Target, holo-[acyl-carrier-protein] synthase from Levilactobacillus brevis: MIYGTGIDITDLKRVQRVVERQPRFLTKVLTPNERVDYQKLSGQRALEFIAGRWSAKESYSKAMGTGIGATVTFQDIEIRDNDAGRPVVRRQPFGGIAHVSISHTETVVMTQVILERGNESW

Starting design, a 77-residue minibinder: NESLELFKELVESDDDSLFNMGAVLLEGMAEELPEMVENGDDPADVEELKQLVRAMSRAYAPALPRFLRRKAARRRQ

Predicted complex (target, then binder):
Amino acid sequence: MIYGTGIDITDLKRVQRVVERQPRFLTKVLTPNERVDYQKLSGQRALEFIAGRWSAKESYSKAMGTGIGATVTFQDIEIRDNDAGRPVVRRQPFGGIAHVSISHTETVVMTQVILERGNESW
Amino acid sequence: NESLELFKELVESDDDSLFNMGAVLLEGMAEELPEMVENGDDPADVEELKQLVRAMSRAYAPALPRFLRRKAARRRQ
Repeated sequence: MIYGTGIDITDLKRVQRVVERQPRFLTKVLTPNERVDYQKLSGQRALEFIAGRWSAKESYSKAMGTGIGATVTFQDIEIRDNDAGRPVVRRQPFGGIAHVSISHTETVVMTQVILERGNESW
Repeated sequence: NESLELFKELVESDDDSLFNMGAVLLEGMAEELPEMVENGDDPADVEELKQLVRAMSRAYAPALPRFLRRKAARRRQ
């Protein structure tokens, strides 16, 4: 059963400007493990990574029906690539299954999150 | 100030994601203040950041109620 869905579109240049003005944006948005992944990247790939994780966490919070705030924070959600290079939600506040998709152009990133309950959930 | 202009752009938009981005920007700058003092940074730089945080907070205050009303309206849809 689908519990919720969320989408987000984020401008890459805007994220770049925010990170340049306040590098703490990275530590506030990314979990420690995600920061390890980020540090392996540079240039456009690093920008796409932080913008992608930002956007995916926004999509997740919309799928939860809460938005980002006291109930669901950026640090409560951890998204890392699996061996195939696909983003996977590794840690989350939701008790069911989360699916995430991340796509980008040269200028924007678009993400979607679908939350579903297992057959045994009430 | 270019940081203040960016902040206003974020929090005054109708986009919930951009508002959240502005909130994270302000929070990060506010947290930087006590670390600068602890590290012994130039007092002029500390004062400059303090004034920037105050200006951002003044822009944030009226933007927050609009954001909360917009967020509540979208949940009904």

The site centered on a helical stretch of the target where the basic R14, R17, R21, R24 and K28 mingled with V15, V18, Q22 and F25. Nearby lay D8 and T10 on a strand, and the helical W54, E58 and F74. The binder faced this surface mainly with its first two helices. All structures and binding effects here were computed, not measured.

## Step 1: E2D, E9N, L25F

Binder E2 had formed a salt bridge with target R21, E9 had paired with R14 and R17, and L25 had rested against Q22. The variant scored far below the starting design and could not be placed reliably on the target. Shortening one acid and neutralizing another may have weakened its hold on the arginines.

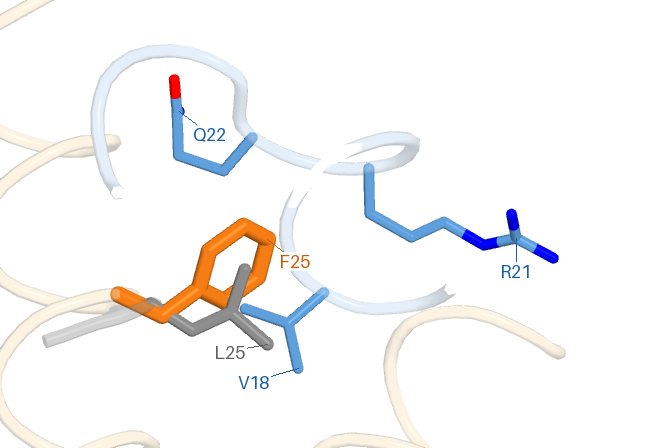
L25F near target V18, R21 and Q22, with the variant overlaid on the earlier pose (old side chain gray, new orange, target residues blue). Dashes in these pictures mark polar contacts in a single prediction; the text follows the consensus of the predictions, so the two can differ.

## Step 2: E2Q, L10P, E32K

Binder E2 had paired with target R21, L10 had touched R14, and E32 had hydrogen-bonded to Q22 while lying against R24. Predicted affinity was far lower, and no trustworthy pose emerged. Proline could have disrupted helix 1, and both charge changes suited a basic surface poorly.

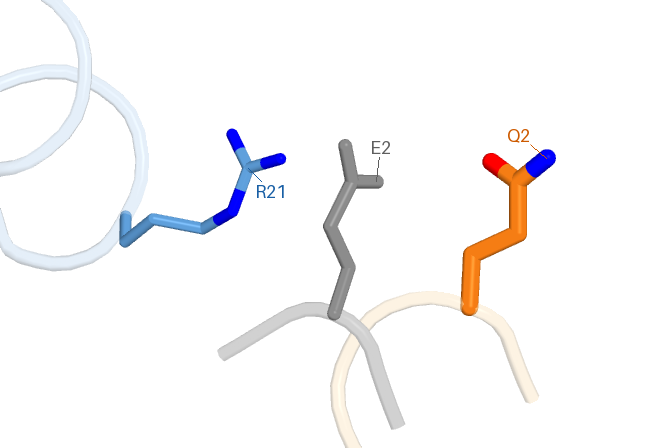
E2Q beside target R21, with the variant overlaid on the earlier pose.

## Step 3: L6T, N20S, E35R

In the starting design, L6 had covered target R17 and V18, N20 had touched W54 and hydrogen-bonded to E58, and E35 had paired with R24. These mutations were predicted to destabilize the complex severely, leaving its geometry uncertain. Less nonpolar cover for V18 and repulsion from R24 were plausible causes.

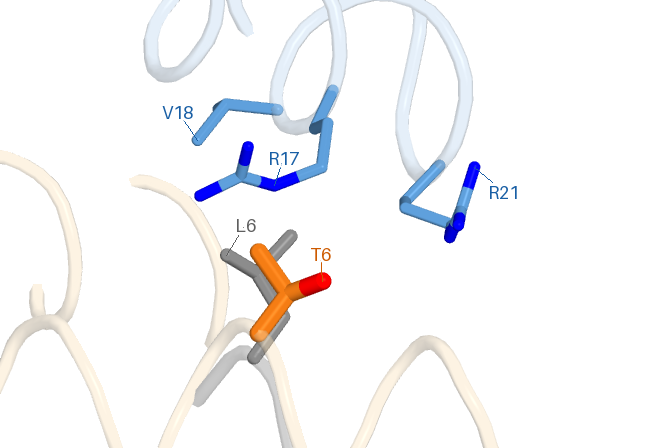
L6T with target R17, V18 and R21.

## Step 4: L6I, L25H, E35D

The binder's L6 had contacted target R17 and V18, its L25 had met Q22, and its E35 had bridged to R24. The result scored far below the starting design. I6 traded V18 for R21, H25 reached V18, R21 and Q22, and D35 kept the salt bridge. The contacts did not readily explain so large a drop, though isoleucine may have fitted position 6 poorly.

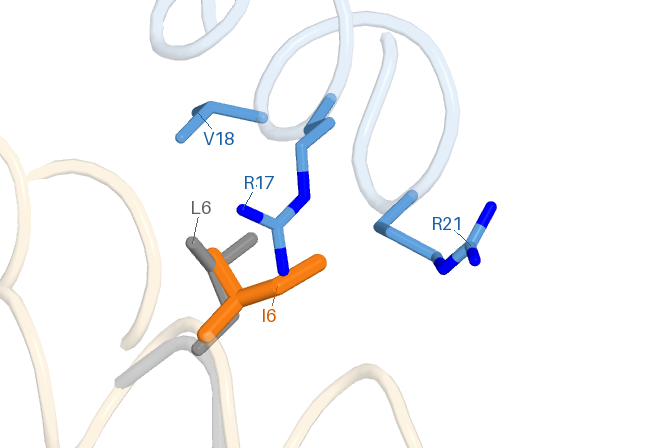
L6I with target R17, V18 and R21.

## Step 5: L18D, L25F, G28L

Binder L18 had leaned on target R14 and L25 on Q22, while G28 had offered only a backbone hydrogen bond to Q22. Predicted affinity was higher, and this design became the running best.

D18 added a salt bridge to R14, the new phenylalanine lay against R21 and Q22, and L28 nestled among target Q22, R24, F25 and K28. Elsewhere, binder S17 gained a hydrogen bond to T10, M21 exchanged R14 for V15, E9 let go of R14, V24 left K28, and D15 came close to the like-charged D8. Charge pairing and the filling of space beside the former glycine probably outweighed the costs, but no mutation could be credited alone. L25F had also appeared in step 1, so it evidently did not force that loss.

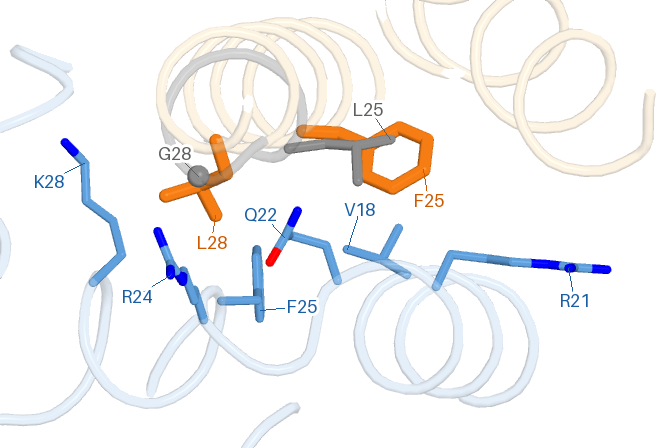
G28L and L25F among target V18, R21, Q22, R24, F25 and K28.

## Step 6: E2A, L6V, S17G

In the running best, E2 had paired with target R21, L6 had covered R17 and V18, and S17 had hydrogen-bonded to D8, T10 and W54. The combination was expected to hurt binding badly. All the smaller replacements merely grazed the target, and binder E31 took over the R24 salt bridge from E35. Trimming these side chains likely removed too much contact, and glycine may also have loosened helix 2.

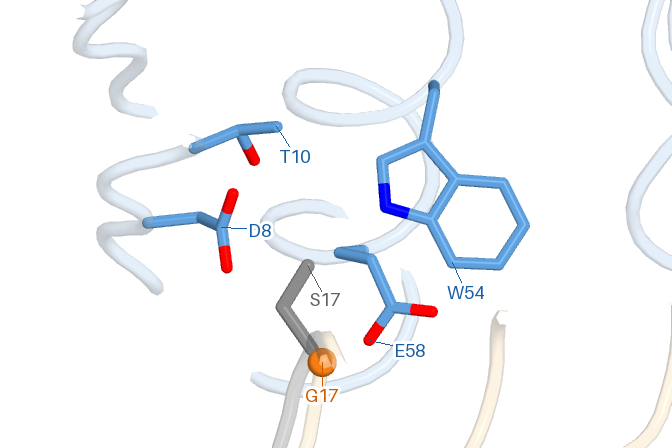
S17G with target D8, T10, W54 and E58.

## Step 7: L6I, S13T, S17F

Binder L6 had lain against target R17 and V18, the loop residue S13 had brushed R14, and S17 had bonded to D8, T10 and W54. This variant scored far below the running best. I6 again lost V18, T13 stayed marginal, and F17 pressed against D8, E58 and K62 without the serine's hydrogen bonds. A bulky nonpolar ring probably suited that charged spot poorly.

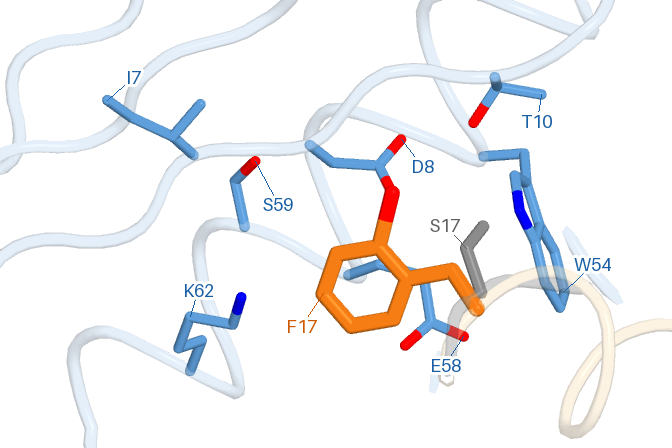
S17F among target residues including D8, T10, W54, E58 and K62.

## Step 8: D18L, E35D, L64R

Binder D18 had formed a salt bridge with target R14, and E35 with R24; L64, on helix 3, had made no lasting contact. Predicted affinity was lower. L18 still touched R14 but could not pair with its charge, D35 lost R24 as binder E31 picked it up, and R64 stayed off the interface. The decline was consistent with the aspartate having contributed in step 5.

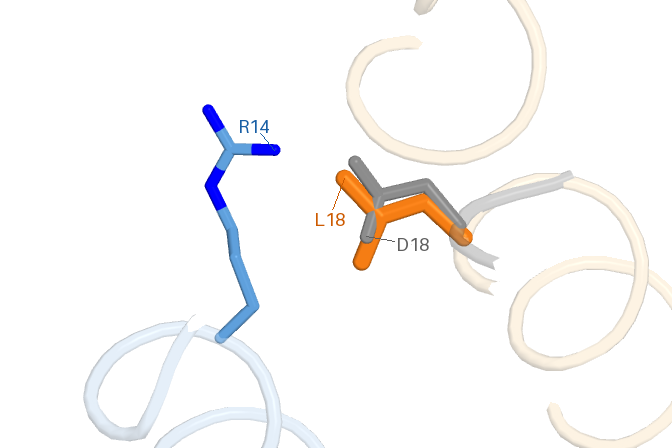
D18L beside target R14.

## Step 9: M29N, P34A, L64R

Binder M29 had rested on target R21, whereas neither P34 nor L64 had engaged the target consistently. The mutations were predicted to stabilize the complex, and all were carried into the new running best. N29 hydrogen-bonded to Q22, and binder E32 settled against R24. A34 and R64 remained off the interface. The amide pairing may have helped, as may replacing a proline in helix 2, but the effects were not separated.

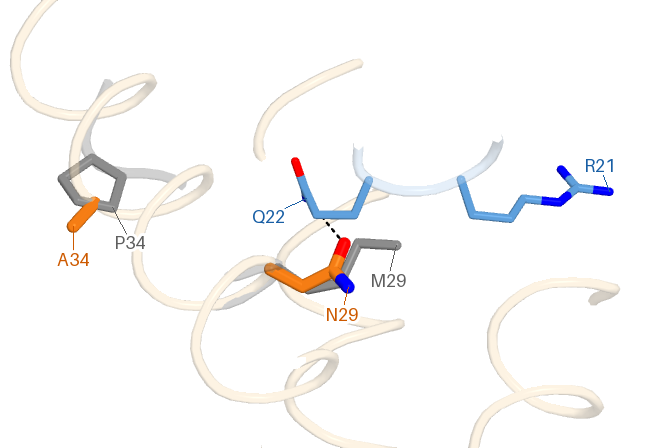
M29N and P34A, with target R21 and Q22.

## Step 10: L6F, E27W, E35D

The binder's L6 had contacted target R17 and V18, its E27 had paired with K28, and its E35 with R24. The design scored below the running best. F6 kept the leucine's partners and D35 kept its salt bridge, but W27 could only lie against K28, and binder E2 lost some contact with R21. Giving up the charge pair with K28 was a plausible cost.

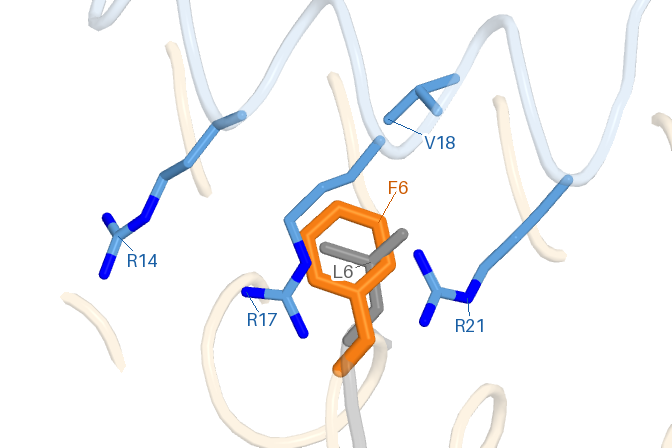
L6F with target R14, R17, V18 and R21.

## Step 11: L28K, E32L, E35P

Binder L28 had sat among target Q22, R24, F25 and K28, E32 had engaged Q22 and R24, and E35 had bridged to R24. Predicted affinity was far lower, with no dependable binding geometry. Adding a lysine and removing acids beside target R24 and K28 likely worsened the charge match, and proline may have distorted the helix.

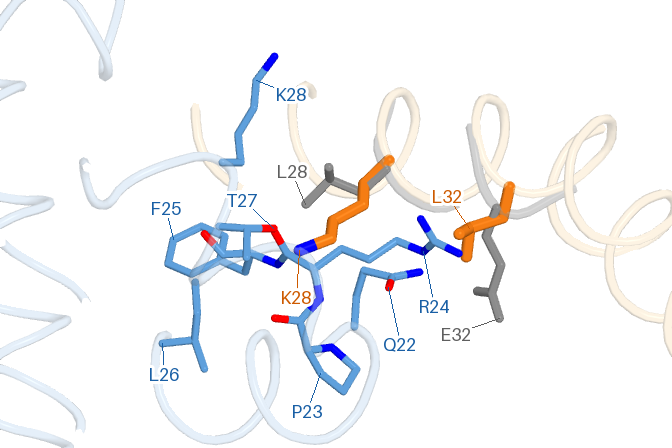
L28K and E32L near target Q22, R24, F25 and K28, with the variant overlaid on the earlier pose.

## Step 12: S17V, N20V, N29L

Each of these binder residues had made hydrogen bonds: S17 to target T10 and W54, N20 to E58, and N29 to Q22. The set was predicted to destabilize the complex greatly. V17 lay against D8, W54 and E58, V20 kept only W54, and L29 hardly reached Q22. As in steps 6 and 7, losing the hydroxyl at position 17 was a likely contributor.

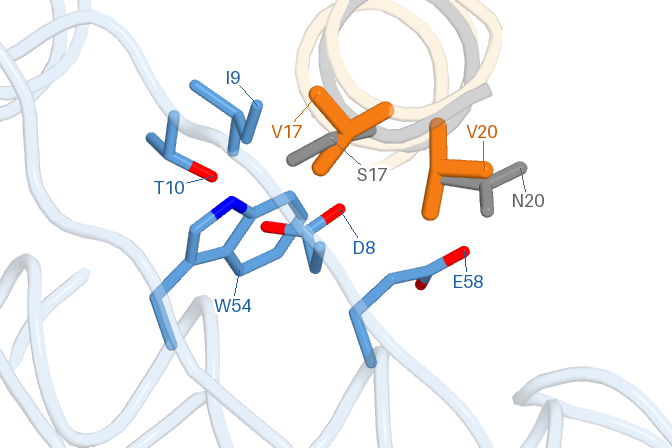
S17V and N20V with target D8, I9, T10, W54 and E58.

## Step 13: N20D, N29S, E32M

Binder N20 had touched target W54 and hydrogen-bonded to E58, N29 had bonded to Q22, and E32 had met both Q22 and R24. The variant scored about level with the running best and was not kept. D20 stayed against W54 and E58 despite sharing the glutamate's charge, S29 preserved the bond to Q22, and M32 retained only R24. The hydrogen bonds from positions 20 and 32 thus seemed dispensable, unless opposing effects canceled.

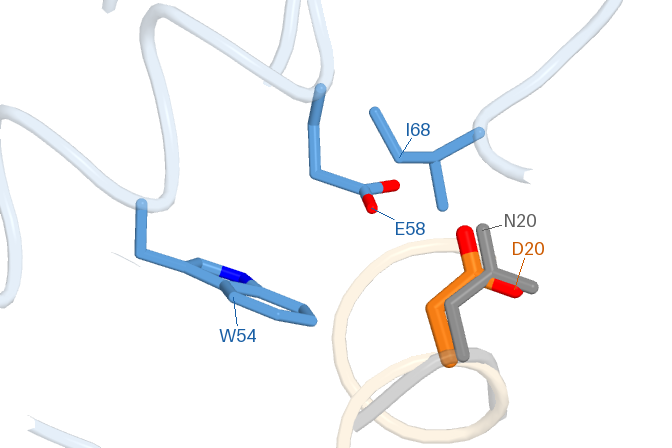
N20D with target W54, E58 and I68.

## Step 14: S3N, E9L, L28I

Binder S3 had skimmed target R21, E9 had paired with R17, and L28 had contacted Q22, R24, F25 and K28. Predicted affinity was essentially unchanged, so the running best stood. N3 hydrogen-bonded to R21, L9 touched R14, and I28 kept all the leucine's partners. New interactions, including a salt bridge from binder E31 to target K28, may have offset the lost pairing with R17.

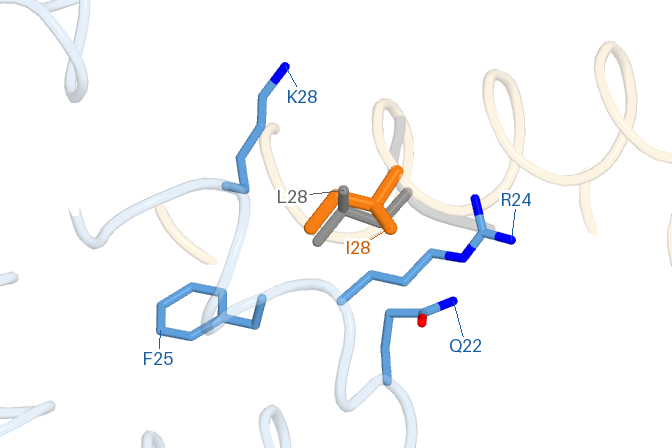
L28I among target Q22, R24, F25 and K28.

## Step 15: S3T, F25M, L28G

The binder's S3 had been at the fringe of target R21, its F25 had lain on R21 and Q22, and its L28 had filled the space by Q22, R24, F25 and K28. These changes were expected to hurt binding. T3 remained peripheral, M25 touched V18 instead, and G28 made only faint contact. Binder M21 also lost target F25, and E32 its bond to Q22. This supported the idea that bulk at position 25, 28 or both had helped in step 5.

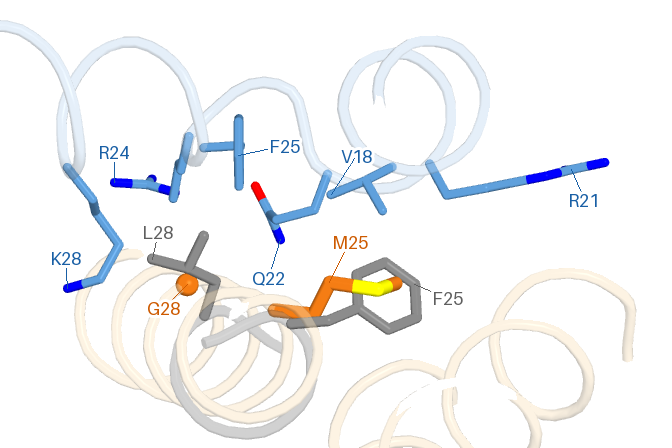
L28G and F25M among target V18, R21, Q22, R24, F25 and K28.

## Step 16: S3W, S13E, E35W

Binder S3 and S13 had only brushed target R21 and R14, respectively, while E35 had paired with R24. The variant scored below the running best. W3 lay against R17 and R21, E13 bridged to R14, and W35 touched R24. The pose shifted, bringing binder F19 onto W54 and K57 but breaking the salt bridges from E2 to R21 and from E9 to R17. The new contacts apparently did not repay the old ones.

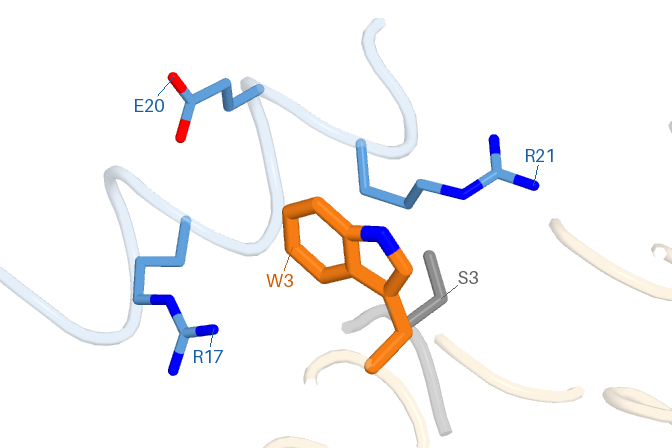
S3W with target R17, E20 and R21.

## The resulting design and the target's preferences

The overall best came from step 9 and carried L18D, L25F, G28L, M29N, P34A and L64R. It scored far above the start, with a confidently modelled interface.

Final sequence: NESLELFKELVESDDDSDFNMGAVFLELNAEELAEMVENGDDPADVEELKQLVRAMSRAYAPARPRFLRRKAARRRQ

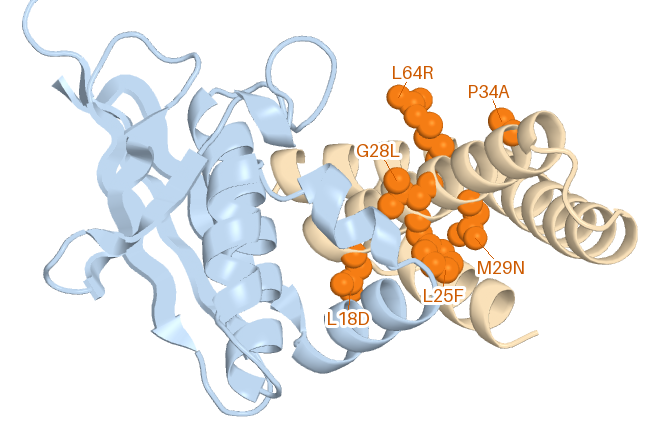
The final complex, with the target pale blue, the binder pale orange and side chains that differ from the start as orange spheres.

The predictions favored acids facing the target's basic residues: binder E2 to R21, D18 to R14, E27 to K28 and E35 to R24. E9 paired with R17 but appeared replaceable. Within that charged rim, they favored nonpolar side chains, with binder L6 over R17 and V18, phenylalanine at 25 against R21 and Q22, and leucine or isoleucine at 28 beside target F25. Binder M21 and V24, never mutated, covered the patch around target F25 and W54. Small polar residues suited the polar spots: serine at 17 for T10 and W54, and asparagine or serine at 29 for Q22. Positions 20 and 32 showed some tolerance.

Because mutations always came in groups, the warnings were inferences too. The predictions argued against replacing binder S17, putting β-branched residues at position 6, returning position 28 to glycine, introducing prolines into the contact helices, or placing positive charges opposite target R24 and K28.